The target is a DUF2267 domain-containing protein from Actinomycetes. Its binding site combines two helical stretches with neighbouring loops. Every structure and outcome discussed here was computed rather than measured.

Target sequence: MTPTGYPAFDSTLKKTNGILKQIERSYSWPKERRNQSYAALRVVLHTLRDRLTVEEAAQLSAQLPLLVRGIYFEGWDPSKVPIKMHRDDFLRRIRDDFPFELPDGIERLVGTTLEALRRHVTVGEWNDVRASLPKDLVAILP

Starting nanobody, numbered sequentially along the chain: QVQLVESGGGLVQAGGSLRLSCAASGSIISKSASGWYRQAPGKQRELVAAILIDGLISYADSVKGRFTLSRDNAKNTVYLQMNSLKPEDTAVYYCNVQWYEPYWGQGTQVTVSS

Here is the predicted structure of the unmutated complex.
């Protein structure tokens, strides 16, 4: 990727690409499948965002890299959140919005993606997110 | 059970156009990711184009600018407009819909002669 020449833009591109590469390395996906890692990041972000209240969603977003925050808020309708989700509903919504074939099912992908995101969030904020979720859904968060 | 009915395939000369249709049983297209895959003989099935629930579309690099994916939620149908066809586009094309689990059509043959 060619640098933009502006540090803040270059930084968020680097961080966003780093998240995508972490997902890709876990699956041994070549660079040509960046659309798959992007779809994974996007659908996991959107499903988590929609499970959270407006306040919780805003608090989590403040710790995301700038470009990731943009992806996170794309298409958000705060008048319809939080959407009640237990583990199976959460995984189903992600599966229904992920069109690519996976060898191990959707749960591994979700876990890999959440782990990559967790690295950008303080332990305190991550624990606040976990505390807001049902126990069976918390079990899939790293 | 979801049933998917593909149509629109066939034989076409290079440079020509075809339009594939995939009609799904039930009102699920607006609620799920869907799209088209293709499989040429001796090759792995590959994504051609997919549309996400919110309308974001992803294309394989080899078809960008030539193929256009669209959907009609009222008709519960997904379309693939294929322009400027090349012999390397020859494959069986499969409709795919993600509804609790992946569903696949039976496939429609597209053959592009040189």
């Amino acid at each position: 990727m060619t640098p933009t020449g502006y540090p803040a833009f270059d930084s968020t591109l680097k961080k966003t690409n780093g998240i995508l590469k972490q997902i890709e390395r876990s699956y041994s996906w070549p660079k040509e499948r960046r659309n798959q890692s992007y779809a994974a990041l996007r659908v996991v972000l959107h499903t988590l965002r929609d499970r959270l209240t407006v306040e919780e969603a805003a608090q989590l977003s403040a710790q995301l890299p700038l470009l990731v925050r943009g992806i996170y808020f794309e298409g958000w309708d705060p008048s319809k959140v939080p959407i009640k989700m237990h583990r199976d509903d959460f995984l189903r919504r992600i599966r229904d919005d992920f069109p690519f074939e996976l060898p191990d099912g959707i749960e591994r992908l979700v876990g890999t993606t959440l782990e990559a995101l967790r690295r950008h969030v303080t332990v305190g904020e991550w624990n606040d997110v976990r505390a807001s979720l049902p126990k069976d859904l918390v079990a899939i968060l790293p | 059970q979801v049933q998917l009915v593909e149509s629109g395939g066939g034989l076409v000369q290079a440079g020509g156009s075809l339009r594939l249709s995939c009609a799904a049983s039930g009102s699920i297209i607006s609620k799920s990711a869907s799209g088209w895959y293709r499989q040429a003989p001796g090759k792995q099935r590959e994504l051609v184009a997919a549309i996400l629930i919110d309308g974001l579309i992803s294309y394989a690099d080899s078809v960008k600018g030539r193929f256009t994916l669209s959907r009609d939620n009222a008709k519960n149908t997904v379309y693939l407009q294929m322009n400027s066809l090349k012999p390397e586009d020859t494959a069986v094309y499969y409709c795919n819909v993600q509804w609790y689990e992946p569903y696949w059509g039976q496939g429609t043959q597209v053959t592009v002669s040189s």

In the starting model, binder Ala33, Ile53 and Tyr100 used their backbones to hydrogen-bond to target Asp96 and Asp97. Several binder side chains surrounded target Pro99 and Phe100, while CDR2 reached the target helix carrying Asn35 and Arg42. Each mutant was built on the current lead, initially this nanobody, and all mutations were in the binder.

## Mutant 1

I53H/P102V sharply reduced predicted binding. Binder Ile53 had rested against target Asp97, while binder Pro102 only grazed target Arg95. The mutant could not be placed reliably, so neither substitution could be singled out.

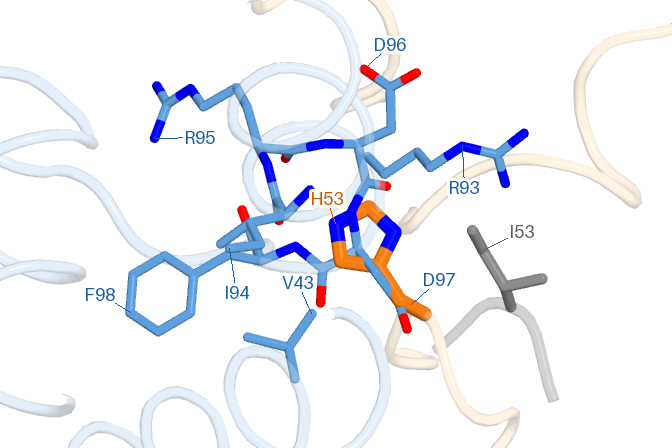
I53H overlaid on the earlier pose, with the old side chain gray, the new one orange, and target residues including Asp96 and Asp97 blue. Dashes in these pictures mark polar contacts in a single prediction; the text counts only contacts that most of the models share.

## Mutant 2

With A33R/L56V, the modelled interface deteriorated severely, leaving no dependable pose. Binder Ala33 had nestled against target Asp97 and Pro99, and binder Leu56 against target Arg42. Arginine may have been too bulky there, though the shorter valine could also have contributed.

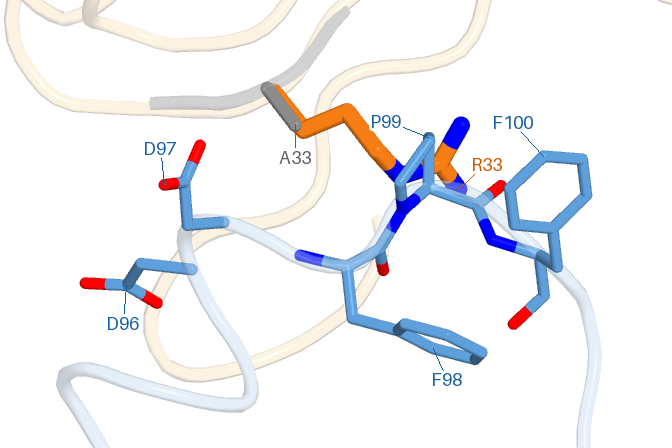
A33R superimposed on the earlier pose, near target Asp96, Asp97 and Pro99.

## Mutant 3

S58I/N96Q improved predicted binding and became the current lead. Binder position 58 traded a hydrogen bond to target Asn35 for packing against both Asn35 and Phe100, and the binder's Tyr59 backbone now bonded to that asparagine. Binder position 96 still only brushed target Pro99, against which binder Gln98 stopped packing. Covering an aromatic ring with isoleucine plausibly helped, but the mutations were not separated.

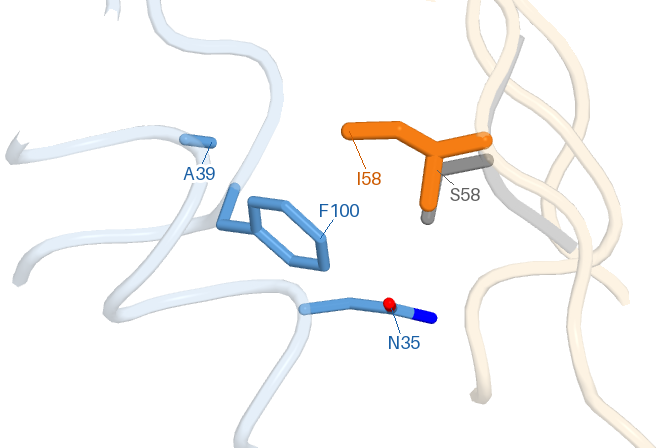
S58I beside target Asn35, Ala39 and Phe100.

## Mutant 4

L52F left predicted binding essentially unchanged and was not kept. Leucine had contacted target Pro99, whereas phenylalanine also reached target Ala39, Arg42, Val43 and Asp97. A broader footprint alone brought no clear advantage.

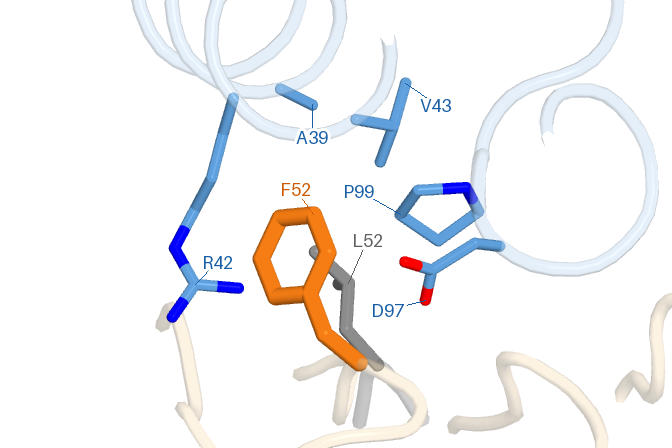
L52F among target Ala39, Arg42, Val43, Asp97 and Pro99.

## Mutant 5

S32A/L52F also made little difference to predicted binding, so the current lead stayed. The phenylalanine repeated its wider contacts, and binder position 32 skimmed target Asp96 as either residue, suggesting that the serine hydroxyl contributed little.

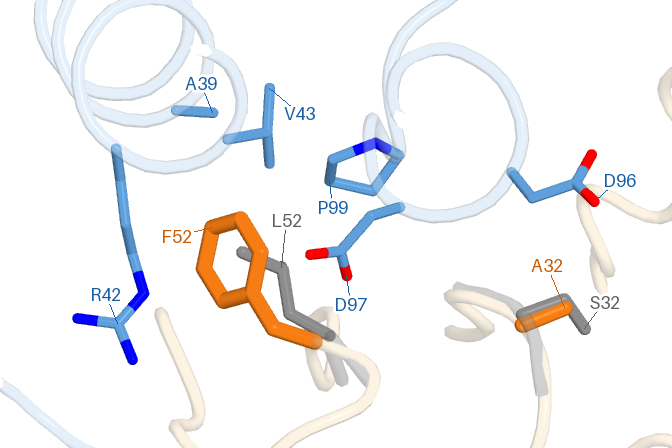
S32A/L52F with target residues including Arg42, Asp96 and Pro99.

## Mutant 6

After I53T/Q98Y, predicted binding was about the same, and neither mutation was retained. Binder Thr53 added a hydrogen bond to target Asp97, while binder Tyr98 extended beyond target Asp96 to Arg95 and Pro99. The cost of stripping water from polar groups may have offset these gains.

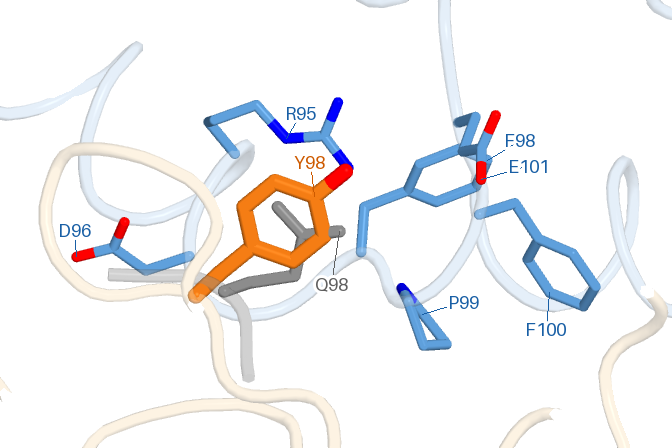
Q98Y near target Arg95, Asp96 and Pro99.

## Mutant 7

A50S/Y100W reduced predicted binding. Binder Ser50 still lay against target Pro99, and binder Trp100 preserved both the packing with target Arg92 and the backbone hydrogen bond to target Asp96. These contacts did not explain the decline.

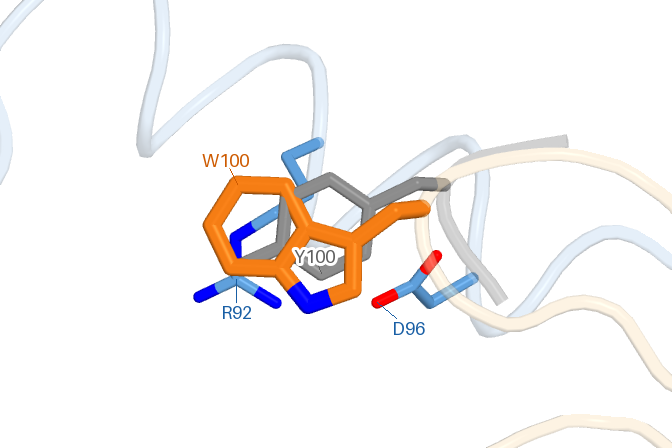
Y100W beside target Arg92 and Asp96.

## Mutant 8

K31E/L56G greatly reduced predicted binding. In the current lead, Leu56 lay across target Tyr38 and Arg42, and glycine gave up almost all of that contact. Binder Glu31 remained peripheral but brought negative charge near target Asp96. Lost packing, charge repulsion or both could have been responsible.

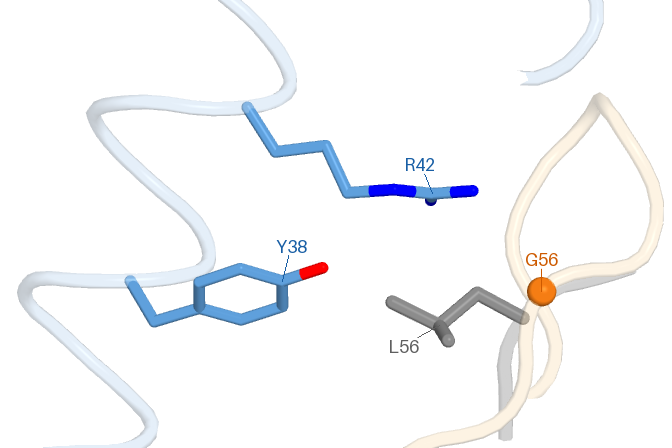
L56G next to target Tyr38 and Arg42.

## Mutant 9

The modelled interface deteriorated with L56Q. Glutamine hydrogen-bonded to target Tyr38 and Arg42 but no longer packed against the tyrosine. This single substitution suggested that nonpolar coverage of the patch mattered more than added hydrogen bonds.

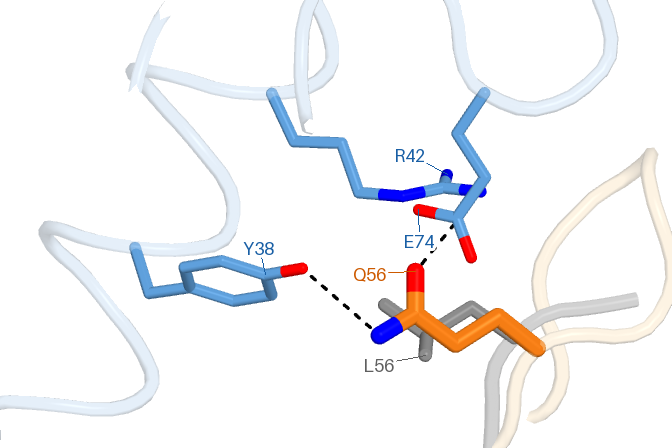
L56Q with target Tyr38, Arg42 and Glu74.

## Mutant 10

A33P/L52I caused a large drop in predicted binding, and no trustworthy pose emerged. Both original residues had touched target Pro99, and binder Ala33 had paired backbone to backbone with target Asp96. Proline lacks an amide hydrogen and restricts the backbone, so it may have disrupted that pairing, although isoleucine's role remained unresolved.

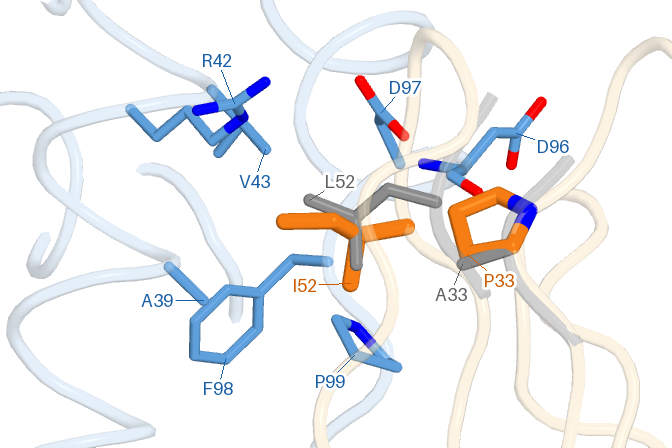
A33P/L52I overlaid on the earlier pose, near target Arg42, Asp96 and Pro99.

## Mutant 11

Predicted binding was reduced by S32H/L56A. Binder His32 gained packing against target Asp96, but binder Ala56 lost target Tyr38 and scarcely reached Arg42. This again hinted that position 56 needed a substantial side chain.

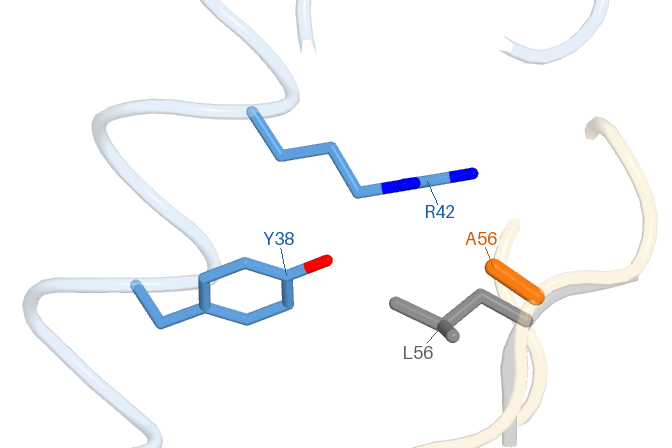
L56A beside target Tyr38 and Arg42.

## Mutant 12

With S32N/Y59F, the modelled interface deteriorated markedly. Binder position 32 remained at the fringe of target Asp96, and binder Phe59 kept its backbone hydrogen bond to target Asn35. Nothing in the contacts accounted for so large a loss.

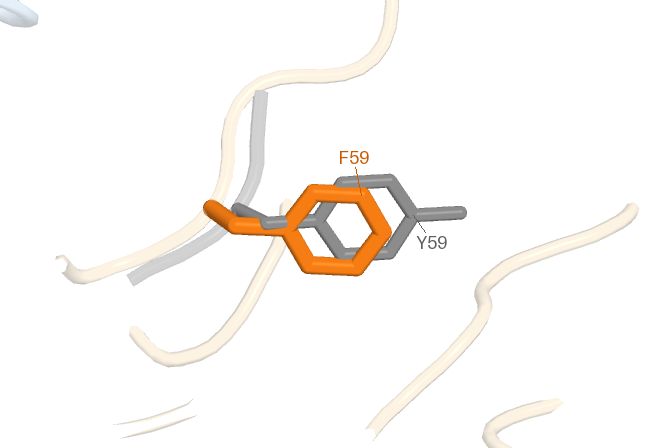
Y59F, with no target residue close enough to be drawn.

## Mutant 13

L56Y improved the modelled interface and became the current lead. Tyrosine packed against target Tyr38 and Arg42, just as leucine had. Its broad, flat ring probably suited these partners better, since aromatics can interact favorably with both other rings and arginine's guanidinium group.

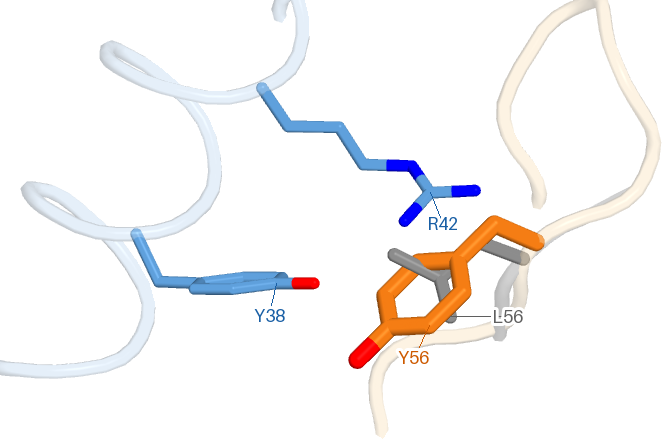
L56Y alongside target Tyr38 and Arg42.

## Mutant 14

S32A/I58D reduced predicted binding. Binder Asp58 hydrogen-bonded to target Asn35 but lost target Phe100, and the binder's Tyr59 backbone bond disappeared. Binder Ala32 hardly touched the target and had seemed harmless earlier, making the replacement of a hydrophobic side chain with a charged one the likelier cause.

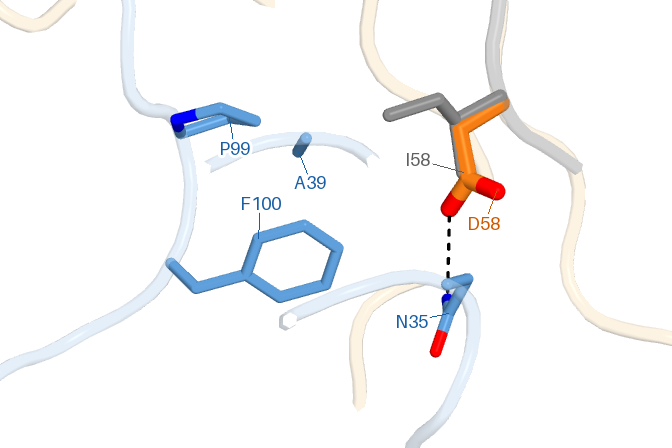
I58D near target Asn35, Ala39, Pro99 and Phe100.

## Mutant 15

Y56I/I58D reduced predicted binding drastically, leaving the pose uncertain. It replaced both the ring against target Tyr38 and Arg42 and the isoleucine against target Asn35 and Phe100. The steeper fall than with S32A/I58D suggested that losing the tyrosine added to the damage.

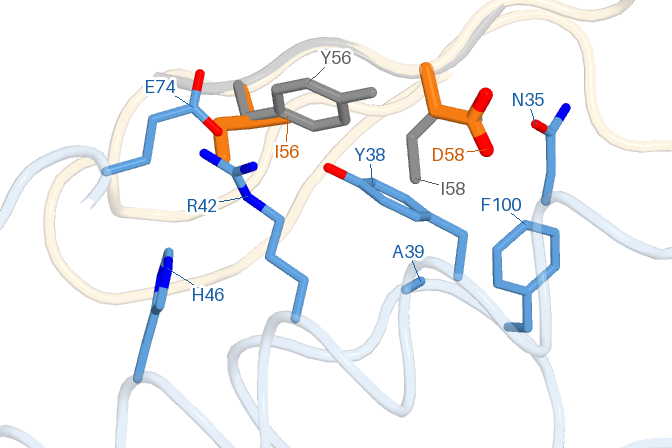
Y56I/I58D superimposed on the earlier pose, near target Asn35, Tyr38, Arg42 and Phe100.

## Mutant 16

L52F/Q96L improved predicted binding and was carried forward. Binder Phe52 kept target Asp97 and Pro99 and added Ala39, Arg42 and Val43, while binder Leu96 only grazed that proline. Binder Gln98 gained hydrogen bonds to the target backbone at Phe98 and Phe100, and binder Trp104 gained one to target Glu101. Because L52F had been neutral earlier, the benefit may have depended on Q96L or on the tyrosine now at position 56.

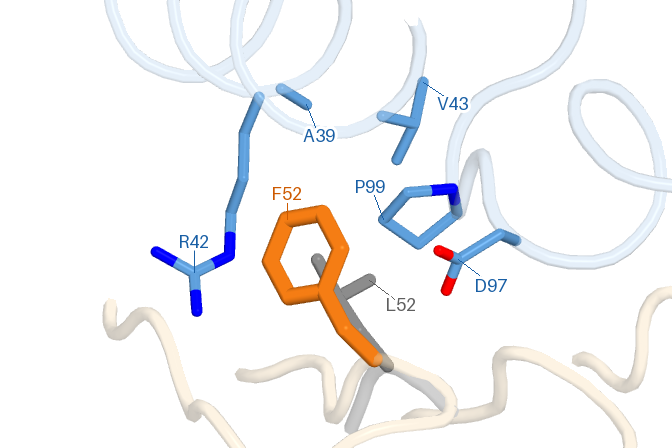
L52F with target Ala39, Arg42, Val43, Asp97 and Pro99.

## What the predictions favor

The best design carried L52F/L56Y/S58I/N96L. Its interface was modelled with confidence, and its predicted binding was greatly improved over the start.

Final sequence: QVQLVESGGGLVQAGGSLRLSCAASGSIISKSASGWYRQAPGKQRELVAAIFIDGYIIYADSVKGRFTLSRDNAKNTVYLQMNSLKPEDTAVYYCLVQWYEPYWGQGTQVTVSS

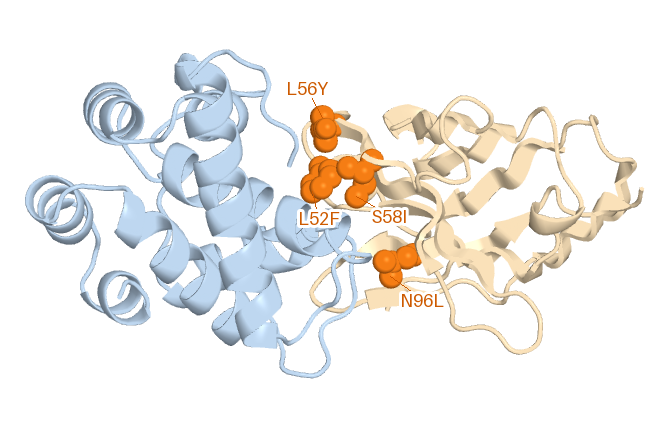
The final complex, with the target pale blue, the binder pale orange, and side chains differing from the start as orange spheres.

The predictions favor a binder that grips the target's Asp96 to Glu101 stretch while covering the neighbouring helix with large, mostly nonpolar side chains. The grip came from backbone hydrogen bonds at binder Ala33, Ile53 and Tyr100, supported by binder Tyr37, Leu47, Ala50, Gln98 and Trp104. Across the helix, the preferred arrangement was tyrosine at binder 56 against target Tyr38 and Arg42, isoleucine at 58 against target Asn35 and Phe100, and a retained salt bridge from binder Asp54 to target Arg42. Binder Phe52 bridged the two regions, though it came with a gain only alongside Leu96 and Tyr56.

The models argue against small side chains or glutamine at binder 56 and, on evidence from paired mutations, against beta-branched residues there, aspartate at 58, and arginine or proline at 33. Above all, they disfavor trading packing on target Tyr38 or Phe100 for side-chain hydrogen bonds.